Refining a minibinder against a competence protein

Target, a competence protein: MNDENAIIISNSTMMLEPCKHPSYYTKVIDSSGNHLYSCQTALQLIKKSCLTNVHTTYQGRRKAVQTNFNFKQNVPIPINHREYICAFPTESPSSPNCIWLFYNHIDDIEFFKQSKKATIHFSNGTTTTIHISPHKLKQQLLKAGYVLSRMNMQDSLQFKNLLLHLLP

Starting binder, 79 residues: MKKEINEPYLKYLISAYKYSFEEIAANPEPEYKELAKMAIKELKDLIETQEKYQEELKELLKMAKEVLKKVEEKEKEQQ

Predicted starting complex, target first:
Amino acid sequence: MNDENAIIISNSTMMLEPCKHPSYYTKVIDSSGNHLYSCQTALQLIKKSCLTNVHTTYQGRRKAVQTNFNFKQNVPIPINHREYICAFPTESPSSPNCIWLFYNHIDDIEFFKQSKKATIHFSNGTTTTIHISPHKLKQQLLKAGYVLSRMNMQDSLQFKNLLLHLLP
Amino acid sequence: MKKEINEPYLKYLISAYKYSFEEIAANPEPEYKELAKMAIKELKDLIETQEKYQEELKELLKMAKEVLKKVEEKEKEQQ
Repeated sequence: MNDENAIIISNSTMMLEPCKHPSYYTKVIDSSGNHLYSCQTALQLIKKSCLTNVHTTYQGRRKAVQTNFNFKQNVPIPINHREYICAFPTESPSSPNCIWLFYNHIDDIEFFKQSKKATIHFSNGTTTTIHISPHKLKQQLLKAGYVLSRMNMQDSLQFKNLLLHLLP
Repeated sequence: MKKEINEPYLKYLISAYKYSFEEIAANPEPEYKELAKMAIKELKDLIETQEKYQEELKELLKMAKEVLKKVEEKEKEQQ
């Protein structure tokens, strides 16, 4: 049985969700279909991953994103540029309801404005539904996409192949 | 094999290091020891990469000056 206190954010991490449990603060959903539970808060997991990936502090990264991309609040946090790991919060990281999503695992989002829900379709074929206003989620998704796009140093081989099929 | 680091990422990364080191310097907890060691290694690698590009640009500048001189000499011969 894996030690849930040894949970490490990786390129397979898709979502960090607060959970209501006497012993666990965070449900971790990964791309292998595992649901893992951590005694650390989602923010603690994010902070820990910053110390071990590209080796800058969470607060250092948050301030860098704010100043370099002119965002004020609830900014996306690059975790590992080479592995395309970028996490973004759904609301204030200090909120007990804050969910962290990992941008490169999201294929599509269905918005349900009347019920203030969004269904997230992950690239591994799984889905999850969260309670969030569509406007708030779109804002956070756009921030994360902008940061990743501005920082991307690699050509996408799949994107190049798609263009070749479409153009000539 | 080396990936070229684009300017927005480099500017972000410099800021992230600066803010991180200011935070750590103000409260230098021992838990930051490994982070600091790895940051030194990563910054040395970044410096080496930037110095390589600087050397390439200096060579190109020299070539551009030589080309300009040759064109100007040719222009004078065609008066």

The site comprises the target's H55–T57 loop, the helix that follows it, and a patch around M151. The binder's first helix lies across these, while its second meets L51 and H55. All structures and binding changes described here come from computer prediction, not from experiment. Each design is made from, and compared with, the best so far, called the template.

Under Y12->F and L35->A, predicted affinity for the target goes up. Binder residue 12 sits among target R61, A64, V65, P78 and M151, a largely nonpolar pocket that may prefer a ring without a hydroxyl, and F12 also reaches target F69. The shorter A35 gives up target T56. Either mutation could be responsible, and both enter the template.

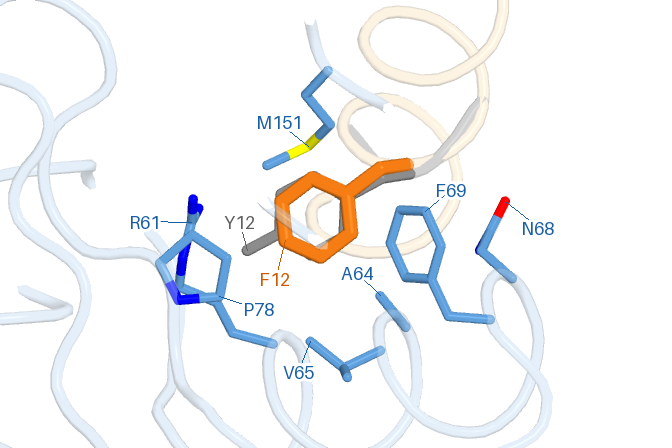
Y12->F among target R61, V65, F69 and M151, with the old side chain gray, the new one orange and the target blue. In every panel, a dashed line is a polar contact in that particular model; the description keeps to bonds found in a majority of the models.

Were the binder to take on A35->L and E42->Q, the expected result would be a large loss of binding. In the second helix, leucine regains target T56, while Q42 trades a hydrogen bond to target H55 for one to the V54 backbone. Crowding at 35 or the missing charge at 42 may be to blame.

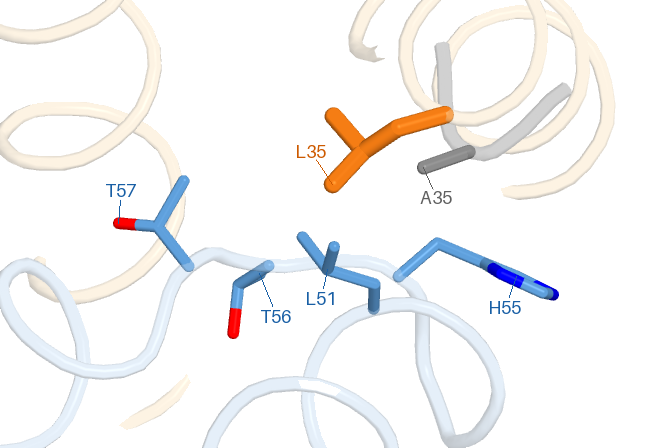
A35->L beside target L51, H55 and T56.

In the design with E34->D, A39->S and E48->K, the modelled interaction is greatly strengthened. Where A39 only grazed target H55, serine forms a hydrogen bond to its backbone. This is a plausible source of the gain, since binder residues 34 and 48 make no lasting target contact, but it is not tested alone. All three mutations join the template.

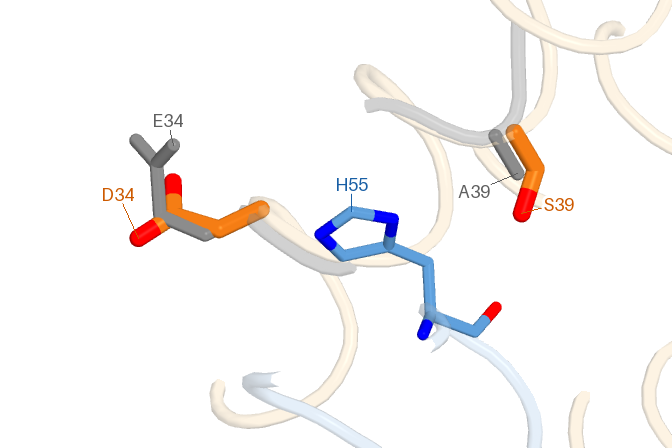
A39->S and E34->D, shown with target H55.

The binder bearing F12->V, S20->A and E42->Q is predicted to fall far short of the template. No reliable bound arrangement emerges, so only the old contacts offer clues. Valine may underfill the pocket of F12, and alanine cannot reproduce the hydrogen bonding of the S20 hydroxyl to target T57.

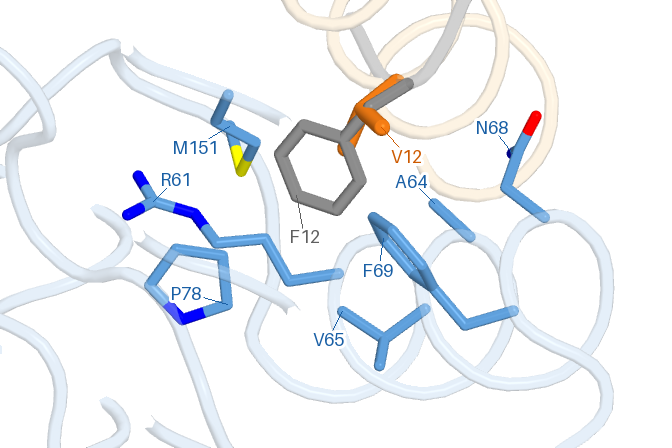
F12->V among target A64, V65, P78 and M151.

What Y19->G, A35->L and M38->Q do is sharply reduce predicted binding, leaving the binder's placement uncertain. In the template, Y19 covers target G60, K63, A64 and T67, while A35 and M38 touch target H55. Glycine removes that cover and may loosen the first helix, though the other mutations could also contribute.

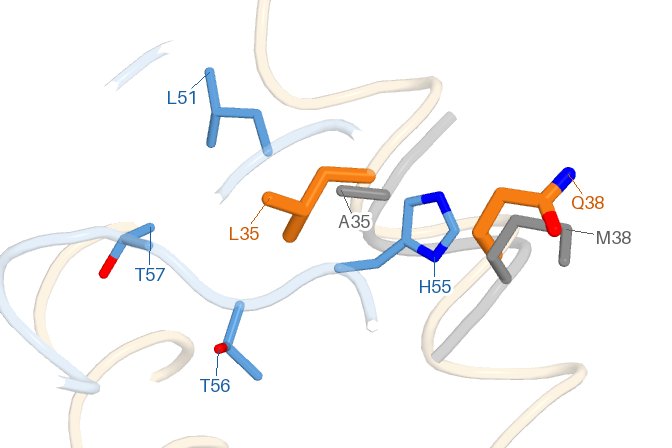
A35->L and M38->Q near target L51, H55 and T56.

Following K2->R and Y9->F, the binder is expected to hold the target about as tightly as the template does. Binder residue 2 stays off the interface. F9 loses the hydrogen bond to target H81 but still rests against H81, M151 and M153, suggesting that the hydroxyl is dispensable. The template is unchanged.

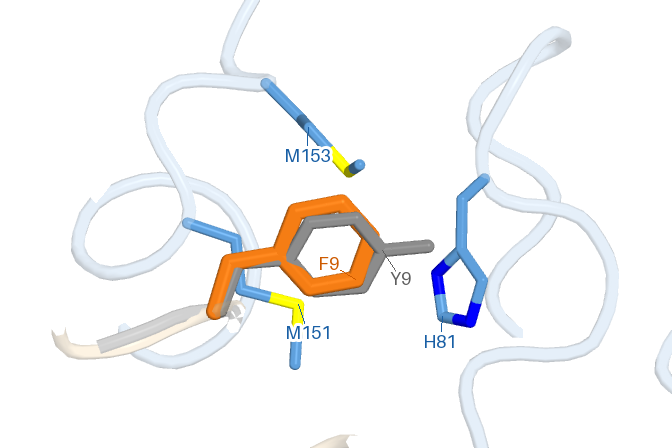
Y9->F beside target H81, M151 and M153.

Under F12->Y and Y32->M, computed affinity drops steeply. Y12 loses touch with target R61, and M32 lacks the old ring's contact with target L51. Binder Y9 and S20 also each lose a hydrogen bond, so the added hydroxyl may shift the first helix.

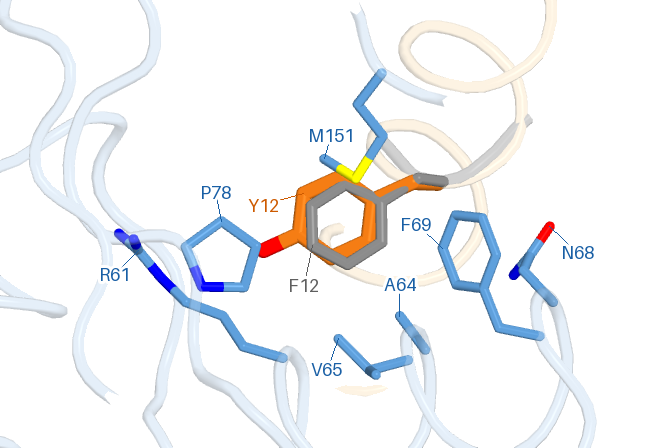
F12->Y among target R61, A64, V65 and M151.

Were the binder to adopt Y9->F, A16->Q and M38->I, the predicted result would be much weaker binding, with no well-defined complex. Because F9 was tolerated earlier, suspicion falls on the others. Glutamine may not fit where A16 meets target R61, and branched isoleucine may suit target H55 less well than flexible methionine.

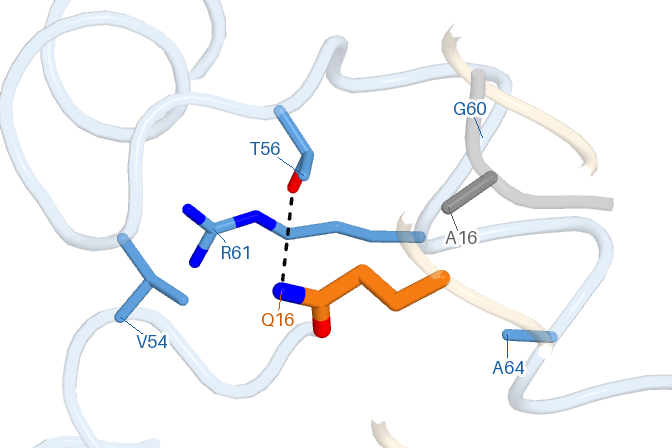
A16->Q near target T56, G60, R61 and A64.

In the design with S20->N, E23->M and E42->Q, the computed interaction is greatly weakened, and the binder cannot be placed with confidence. Binder S20 and E23 both hydrogen-bond to target T57 in the template, as E42 does to target H55. Methionine cannot replace such a bond, and asparagine may be too bulky at 20.

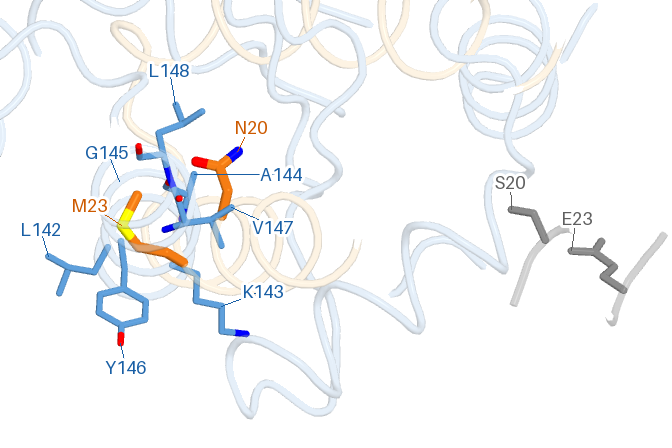
S20->N and E23->M laid onto the template's pose, with target L142 through L148 drawn.

The binder bearing F12->Y, E23->Q and E42->N is predicted to underperform the template by a wide margin. Both new amides keep hydrogen bonds to the target loop, and new bonds appear elsewhere. Yet Y12 again loses target R61 and binder S20 loses a bond to target T57, which points toward the tyrosine.

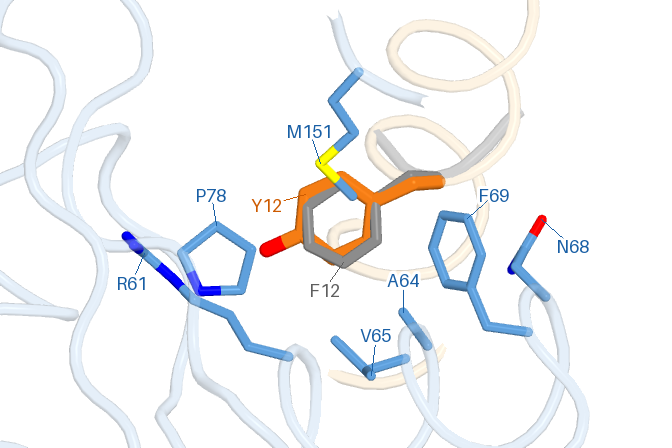
F12->Y with target R61, V65, P78 and M151.

What S15->E and A16->Y do is reduce modelled binding. E15 keeps the hydrogen bond to target N68 but leaves A64. Y16 reaches beyond target R61 to T56, A64 and M151, while binder N6 lets go of target R150 and M151. The large ring may win its contacts by displacing others.

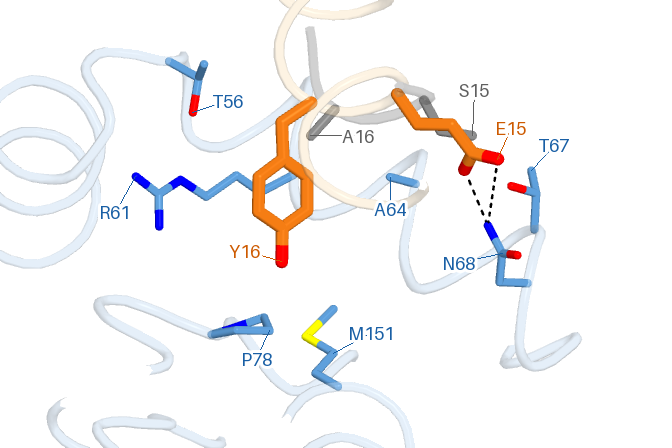
A16->Y and S15->E near target T56, R61, A64 and N68.

Following F12->Y and D34->E, the binder is expected to hold the target far less tightly. Binder residue 34 has no stable target contact in either form, whereas Y12 comes with the same losses at target R61, T57, H81 and M153 as in the other F12->Y designs. The hydroxyl is the likeliest cause, although an indirect effect of E34 remains possible.

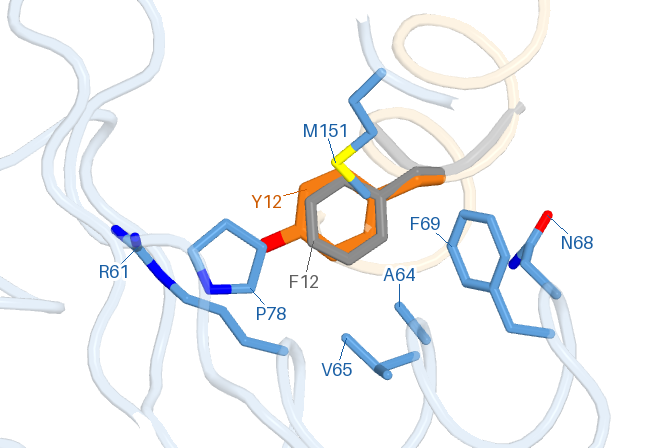
F12->Y surrounded by target R61, A64, F69 and P78.

Under Y9->W, F12->L and A16->K, predicted affinity falls sharply. W9 loses target M153 and the hydrogen bond to H81, and L12 exchanges target R61 and P78 for N68 and F69. K16 brings a positive charge close to target R61, which probably repels it.

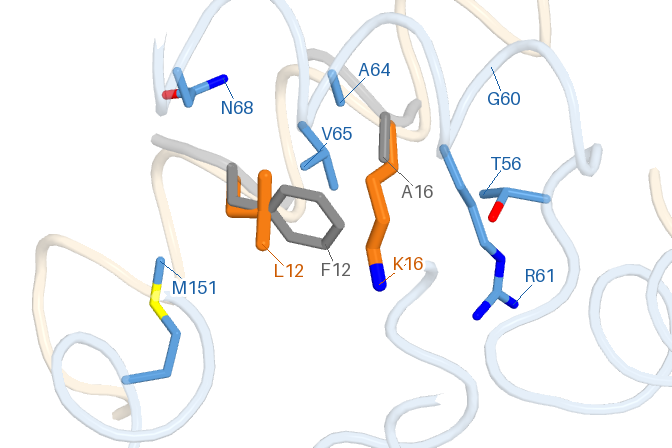
F12->L and A16->K near target R61, A64, V65 and N68.

Were the binder to take on S20->E and E42->M, the computed result would be a severe loss of binding, without a trustworthy bound structure. Glutamate is probably too long for the place serine occupies against target T56 and T57, and methionine forfeits the carboxylate that bonds to target H55.

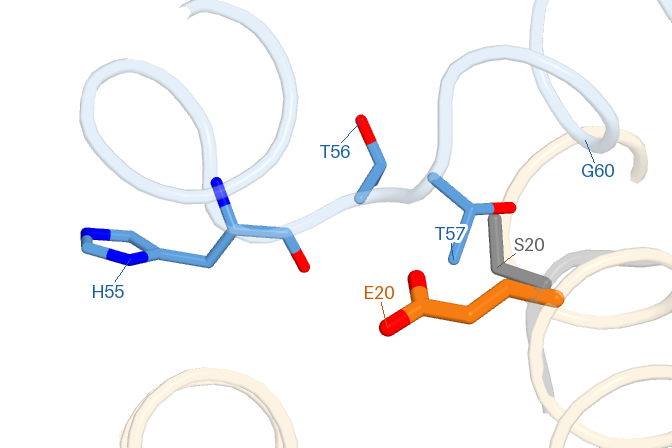
S20->E beside target H55, T56, T57 and G60.

In the design with S20->A and M38->K, the predicted interaction is much weakened. A20 still touches target T56 and T57 but no longer hydrogen-bonds to T57, and K38 stays against target H55. The missing hydroxyl is the visible loss, though the new charge may also matter.

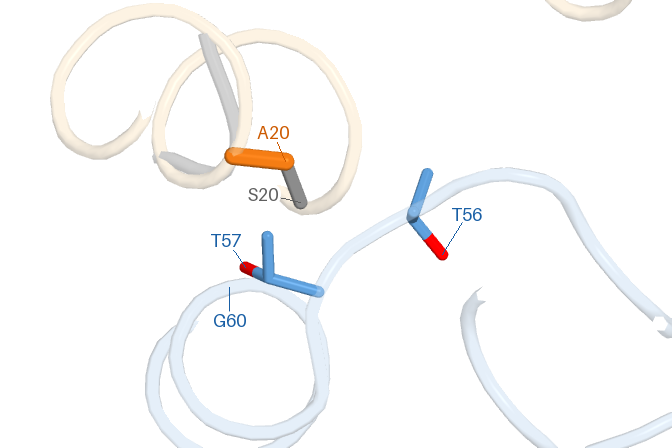
S20->A beside target T56, T57 and G60.

The best design carries Y12->F, E34->D, L35->A, A39->S and E48->K, and is predicted to bind far better than the starting binder.

Final sequence: MKKEINEPYLKFLISAYKYSFEEIAANPEPEYKDAAKMSIKELKDLIKTQEKYQEELKELLKMAKEVLKKVEEKEKEQQ

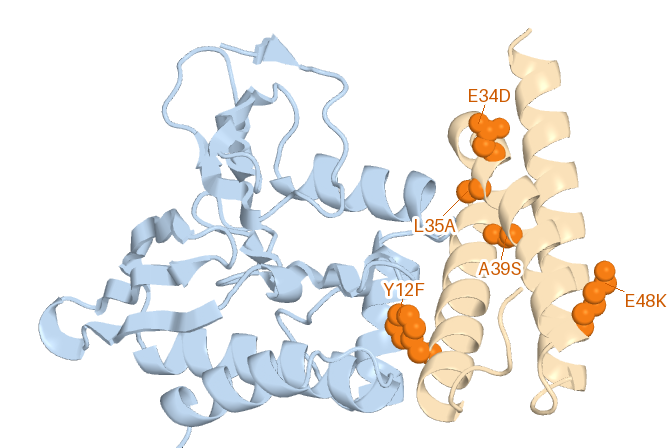
The final complex, with the target pale blue, the binder pale orange and the mutated side chains as orange spheres.

Against this target, the predictions favor a first binder helix with phenylalanine at 12 for the nonpolar pocket, tyrosine or phenylalanine at 9, a small residue at 16, and Y19 lying along the target helix. They also favor polar partners for the target loop: binder S20 and E23 for T57, and binder S39 and E42 for H55, with compact A35 and flexible M38 alongside.

They disfavor tyrosine or smaller aliphatic residues at binder position 12, bulk or positive charge at 16, and every replacement tried for S20 or E42. Because the mutations come in groups, these preferences are inferences, firmest where the same pattern recurs.